User: The target is a pentapeptide repeat-containing protein from Staphylococcus. What site is involved, and how should I read comparisons between mutants of this antibody Fv?

Target: MVDQTLDRLLIYGSRITNCNFTNSDLGRVDFTDVIFENCDFSNVKMEHGSLHRVIFKNCRMTGTYLKQMRLGHTSFCEVKANFVSFIDSKMDKLLFDTCQLEHGAFYESTLKQITFDETNMNHVTIHQTPLKGCDLSTSQFETIVVNKEDLVRCKVSKEQAIQFATLMGLGVVDA

Starting design: VH: QITLKESGPTLVKPTQTLTLTCTFSGFSLSEVNVFDSWIRQPPGKALEWLASIHFFGTKYYNPSLKSRLTVTKDTSKNQVVLTMTNMDPVDTATYYCARFKLADEHYWGQGTLVTVSS VL: DIQMTQSPSSLSTSVGDRVTITCRASQDIDYQLAWYQQKPGKAPKLLIYDATTLHSGVASRFSGSGSGTDFTFTISSLQPEDVATYFCQQYDTAPFTFGQGTKLEIK

Modelled complex:
């Protein structure tokens, strides 16, 4: 499946292991009730597709490009996804568990009940993507690009609240 | 086939601002998941990455030089522009533009030597 | 920043010999590593990307292996035209750092 261009890739009720999809355009995917284990989606493009009840376990998703997607009840477990892009997409009930998302981008998207658990979010860009109801509290970043408007009602740790204050230009002192 | 060419001044005085332009030629003008990048190499030294711009506009900068760098992209002219402020003789180097794609398609320009001297 | 350490810094060997160059990353970069050849006055030429994948048009005597933090570049049988400086580069996270280079000579 390397360097392939597809109109639609349909996968239902399956366990897919050790597959290489790198550099492929999978088109309007429909993945429902699927487990991907040890698969490589590096630089894969998915556009106008749907993922429902999908688990990505120990997958490589570096530079994976997702645009105008609908994702629901989908988990990413131990996934390397540096430079992943979610653009103009609707995401509901997603879990990023122990993932690497450095330089990831969430652009013009709708997020509902998204948890980033023990996930490296350093240098992630959040643009026109409200984080209301999302939880960052167990994840790590030194810097994150986000506007104040998108942070409203986002759950963060005390340490992260200090980080955001510093990014906004406040001097934080021990008192 | 995509080709890249750097253009700009070859001699710059200390404190001046350097502006370099990378012009792309080829059919892949709006390719997704590419990082259009600037790299420099001082004479006899290692390559140093300066900046990249992702296809939808996200910019990445070398942290040690971030305050001096600006990268922009003009898709109508097929150009990527680097601006570097407050040039110093230690910035004398060959400057390359390149297009990186994470799994493929790494293309380099021929490079342009920029000398910073009074 | 991820530091890339190449070894050796220079190497002199005979035509037909097997050449091995190593690159070590200061943190796990998975397979996000490229190998370049650079001749004096020229831009770097991509030989290998994603640690092991030979770039189109590159001679089959060149190969790469490794993942994570330890990577190896090999020339199976050195040719006279292979005299150059070789660099590794990681592109797992910005800044996309380069190794210091290995100068390869024939003797």

Model: The modelled site spans several strands and their adjoining loops, although the starting design cannot be placed there reliably. All structures and outcomes here come from computation, not measurement. Each mutant is compared with the baseline, the best design so far. Residues are numbered sequentially along each chain, without an antibody numbering scheme.

User: What does tryptophan in place of light Ile29 do?

Model: The predicted effect is negative. The edit puts a bulky ring into CDR-L1, but neither version has a dependable placement on the target, so contacts cannot explain the decline.

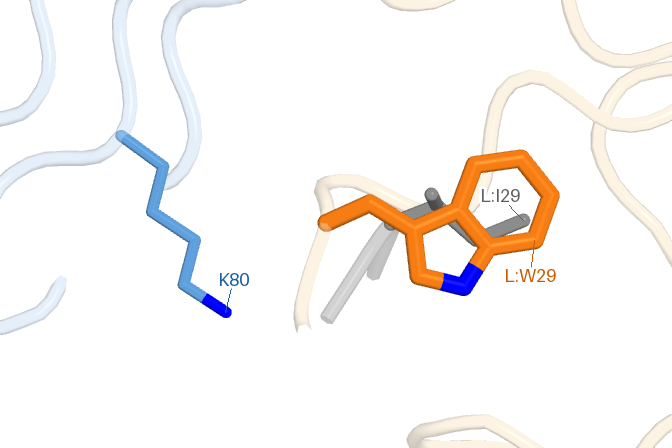
Tryptophan in place of light Ile29 beside target Lys80, with the old side chain gray, the new one orange and target residues blue. In every panel, a dashed line is a polar contact in that particular model; only those that persist from model to model count as bonds in the text.

User: And tryptophan in place of light Tyr31?

Model: This mutant is inferior by the score. The CDR-L1 side chain stays aromatic, but grows and loses its hydroxyl. Both complexes are uncertain, leaving the cause open.

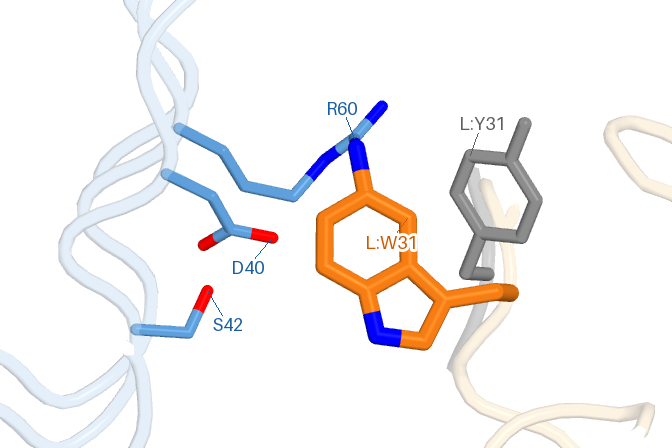
Tryptophan in place of light Tyr31, with target Asp40, Ser42 and Arg60.

User: What about aspartate in place of heavy Tyr60?

Model: The predicted effect is about neutral, so the starting design remains the baseline. In CDR-H2, the aspartate only grazes target His103 and His123, and there is no trustworthy picture of the tyrosine for comparison.

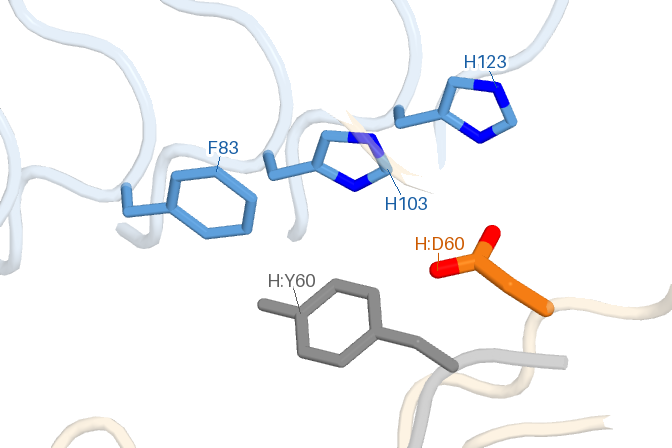
Aspartate in place of heavy Tyr60, with target Phe83, His103 and His123.

User: How does threonine in place of light Asp50 fare?

Model: The modelled interaction gets stronger, and this mutant becomes the baseline. The previously uncertain complex now has readable contacts, yet the CDR-L2 threonine makes no consistent one itself. Removing a negative charge may help indirectly.

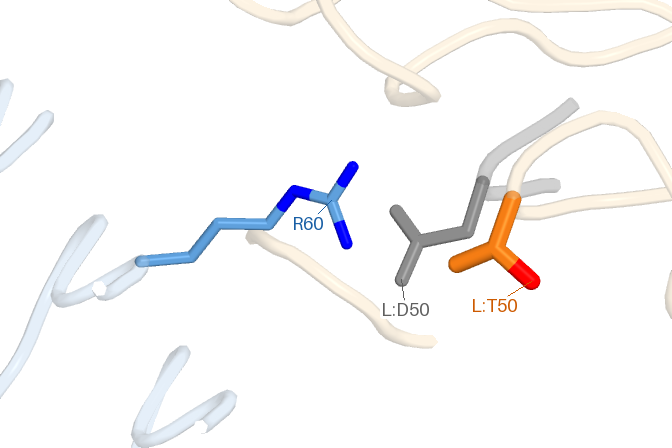
Threonine in place of light Asp50, with target Arg60.

User: What happens with glutamate in place of heavy Asn33?

Model: The modelled interaction gets much weaker. This CDR-H1 asparagine hydrogen-bonds to target Asn43 and to the backbone of target Gly63, against which it also rests. With glutamate, the antibody has no reliable placement. A longer, charged side chain probably fits poorly so near the target's backbone.

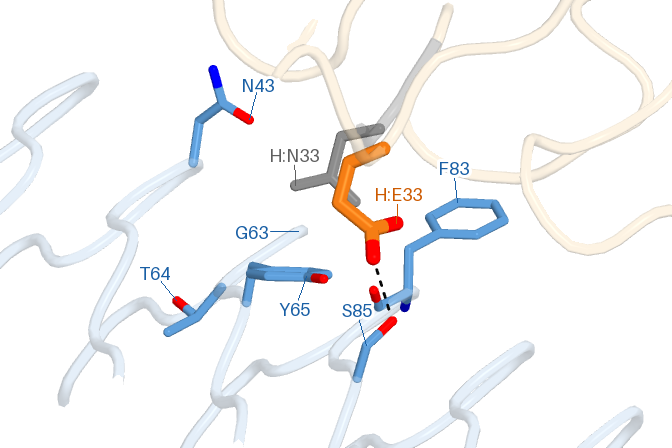
Glutamate in place of heavy Asn33, with target residues including Asn43, Gly63 and Tyr65.

User: And proline in place of heavy Asn33?

Model: It is far inferior by the score. Proline has no side-chain amide to bond with target Asn43 and Gly63, and the complex becomes uncertain. Two such different replacements faring badly suggests that asparagine's compact, hydrogen-bonding side chain matters here.

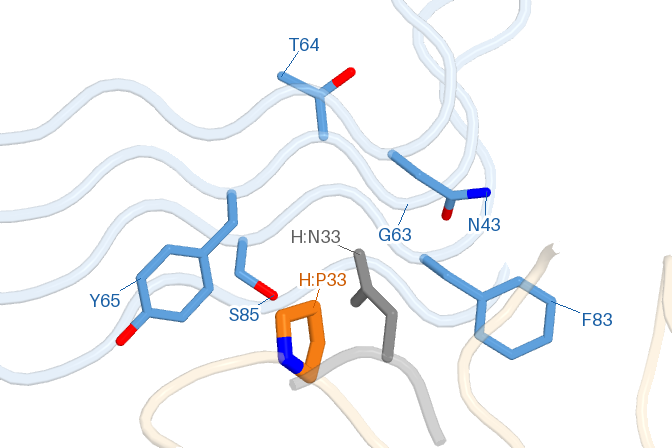
Proline in place of heavy Asn33, with target residues including Asn43, Gly63 and Tyr65.

User: What does tyrosine in place of light Asp30 do?

Model: Its predicted effect is negative. The CDR-L1 aspartate lies against target Arg60 and forms a salt bridge with it, whereas the mutant cannot be positioned with confidence. Losing that charge pair is a likely cause.

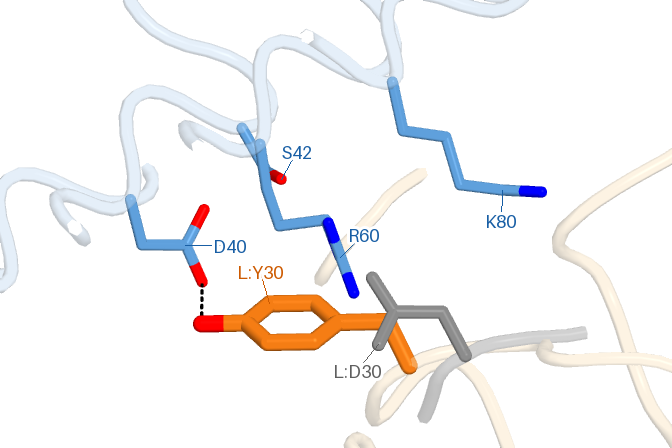
Tyrosine in place of light Asp30, with target Asp40, Ser42, Arg60 and Lys80.

User: How about aspartate in place of light Phe96?

Model: The predicted effect is strongly negative. In the baseline, this CDR-L3 ring sits against target Phe83, but with aspartate no dependable arrangement emerges. A small, charged group is presumably a poor partner for that hydrophobic surface.

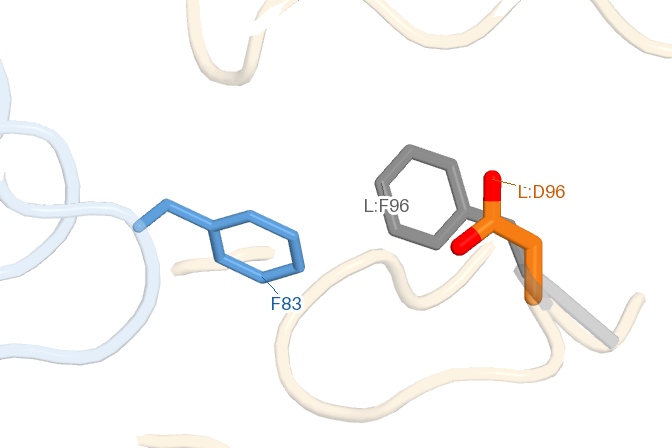
Aspartate in place of light Phe96, with target Phe83.

User: What comes of proline in place of heavy Lys101?

Model: The modelled interaction becomes far weaker. The lysine only brushes target Asn43, which hardly explains why the mutant loses its defined placement. Proline restricts the backbone and may distort CDR-H3, though the lost charge could also matter.

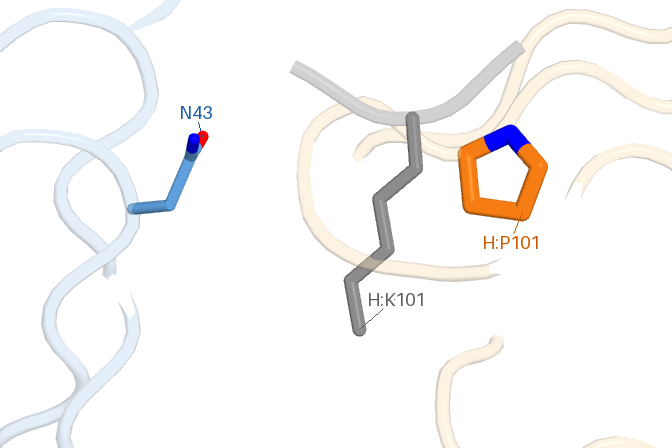
Proline in place of heavy Lys101, with target Asn43.

User: And glutamate in place of light Asp30?

Model: By the score, this mutant is far inferior. Glutamate keeps the charge that aspartate uses to pair with target Arg60, yet the complex becomes uncertain. Taken with the tyrosine mutant, this suggests that charge alone is insufficient and that aspartate's short reach matters.

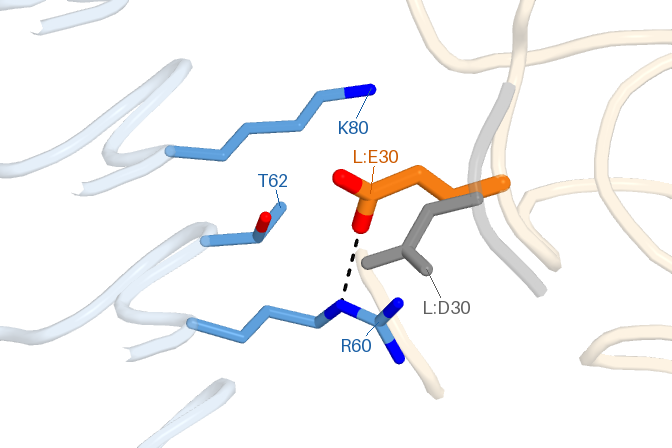
Glutamate in place of light Asp30, with target Arg60, Thr62 and Lys80.

User: What happens with leucine in place of heavy Phe56?

Model: The predicted effect is positive, and the edit joins light Thr50 in the baseline. The CDR-H2 phenylalanine contacts target Ile87, Ala105 and Tyr107, while leucine keeps only Ile87 and Tyr107. The smaller hydrophobic side chain may sit more comfortably on these strands.

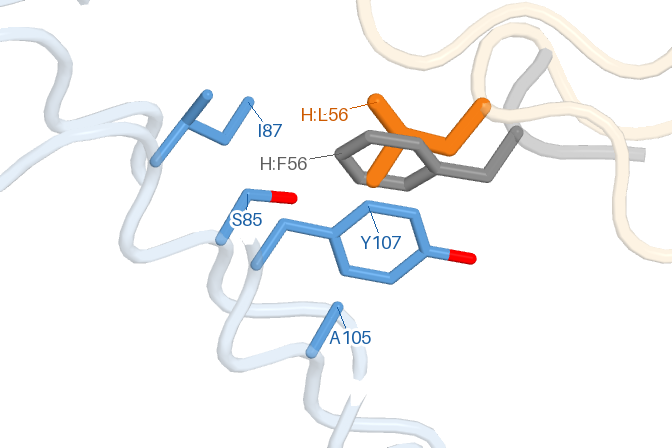
Leucine in place of heavy Phe56, with target Ser85, Ile87, Ala105 and Tyr107.

User: How does glycine in place of heavy Ala103 fare?

Model: It is superior by the score and is carried forward. The alanine's backbone hydrogen-bonds to target Asn23, whereas glycine only skims target Asn23 and Asn43. Light Tyr31 also loses a hydrogen bond to target Ser42. These losses do not explain the gain, which might come from extra backbone freedom in CDR-H3.

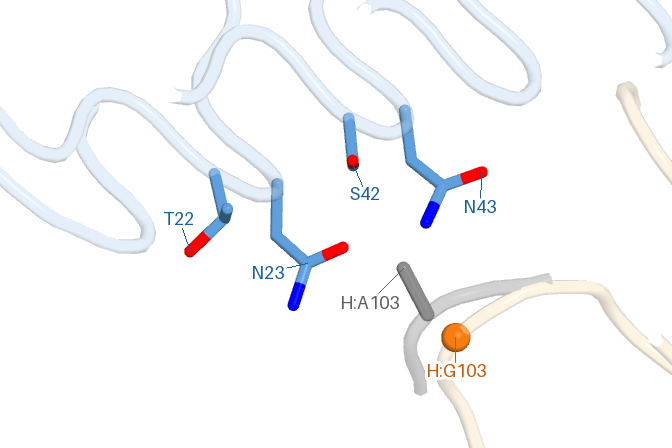
Glycine in place of heavy Ala103, with target Thr22, Asn23, Ser42 and Asn43.

User: What about isoleucine in place of heavy Thr58?

Model: The modelled interaction gets much stronger, making this the new baseline. In CDR-H2, threonine's hydrogen bond to target Thr125 gives way to isoleucine nestling against target Tyr107 and Thr125. Elsewhere, light Asp92 gains a backbone hydrogen bond to target Asn82, and heavy Tyr60 loses a hydrogen bond to target His103. The gain plausibly comes from extending the nonpolar patch that heavy Leu56 already covers.

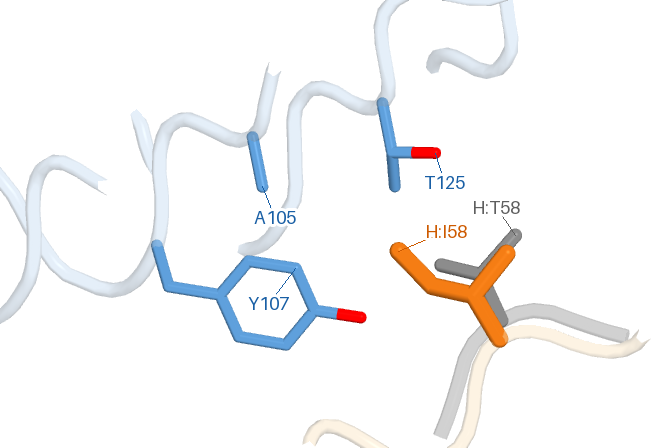
Isoleucine in place of heavy Thr58, with target Ala105, Tyr107 and Thr125.

User: What does lysine in place of light Tyr91 do?

Model: The predicted effect is negative, so tyrosine stays. Either CDR-L3 residue makes only glancing contact with target Phe83, but the surroundings shift. Heavy Phe55 gains contact with target Ile87, light Thr93 gains a hydrogen bond to target His103, and heavy Asp104 comes near the like-charged target Asp3.

Heavy Asn33 also stops resting against target Gly63. Heavy Gly103 loses a backbone hydrogen bond to target Asn23, present in this baseline though not evident when glycine first comes in. The repulsion and these losses may outweigh the gains.

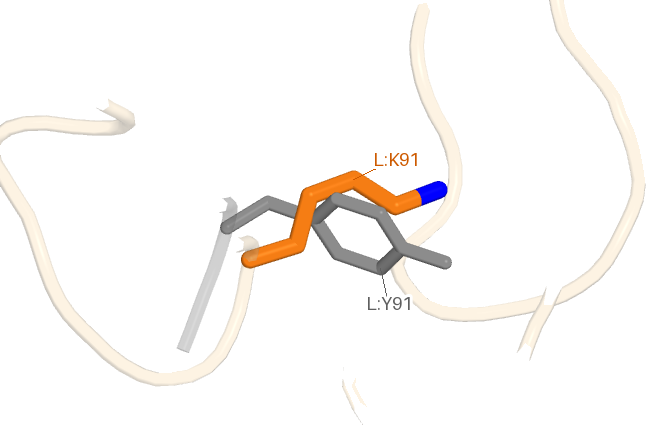
Lysine in place of light Tyr91, with no target residue near enough to show.

User: And valine in place of heavy Asp36?

Model: This mutant is superior by the score and becomes the baseline. Neither residue at this CDR-H1 position touches the target consistently, and the backbone bond from heavy Gly103 to target Asn23 is lost, so contacts do not account for the result. Valine may suit the antibody's own local packing better than a charged group does.

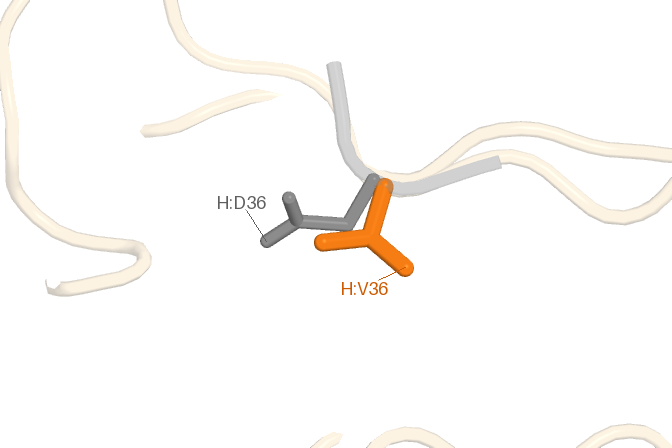
Valine in place of heavy Asp36, with no target residue near enough to show.

User: Which design is best overall?

Model: It is the one combining light Thr50 with heavy Val36, Leu56, Ile58 and Gly103. It is far superior to the start by the score, and its interface is predicted with confidence.

Final design: VH: QITLKESGPTLVKPTQTLTLTCTFSGFSLSEVNVFVSWIRQPPGKALEWLASIHFLGIKYYNPSLKSRLTVTKDTSKNQVVLTMTNMDPVDTATYYCARFKLGDEHYWGQGTLVTVSS VL: DIQMTQSPSSLSTSVGDRVTITCRASQDIDYQLAWYQQKPGKAPKLLIYTATTLHSGVASRFSGSGSGTDFTFTISSLQPEDVATYFCQQYDTAPFTFGQGTKLEIK

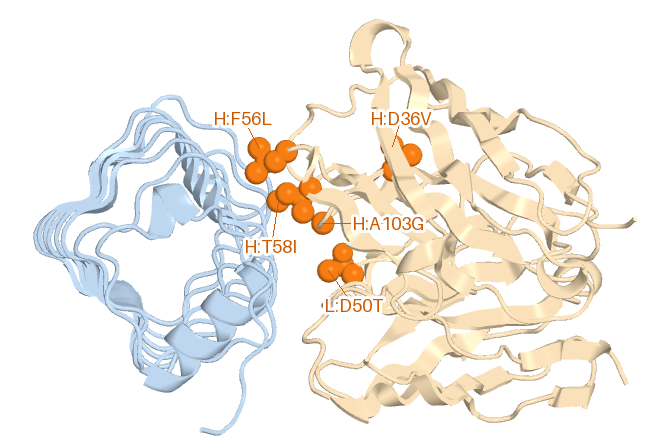
The whole final complex, with the target pale blue, the antibody pale orange and side chains that differ from the start as orange spheres.

User: What does this target want from a binder?

Model: The predictions favor hydrophobic side chains over the strands, particularly heavy Leu56 and Ile58 across target Ile87, Tyr107 and Thr125. Heavy Val32 and Phe55 cover target Tyr65. On the adjoining loops, target Phe83 gathers nonpolar partners in heavy Phe35, heavy Leu102 and light Phe96.

They also favor short polar side chains at specific loop positions: asparagine at heavy 33 for the backbone of target Gly63, and aspartate at light 30 for target Arg60. Light Asp92 pairs with target Lys80 and hydrogen-bonds to target Asn82, although no mutant tests it. Heavy Tyr60 and light Thr93 lie against target His103. With little or no direct contact, light Thr50, heavy Val36 and heavy Gly103 are preferred to their starting residues, probably for indirect reasons.

The predictions argue against tryptophan at light 29 or 31, longer side chains at light 30, lysine at light 91, aspartate at light 96, glutamate or proline at heavy 33, and proline at heavy 101.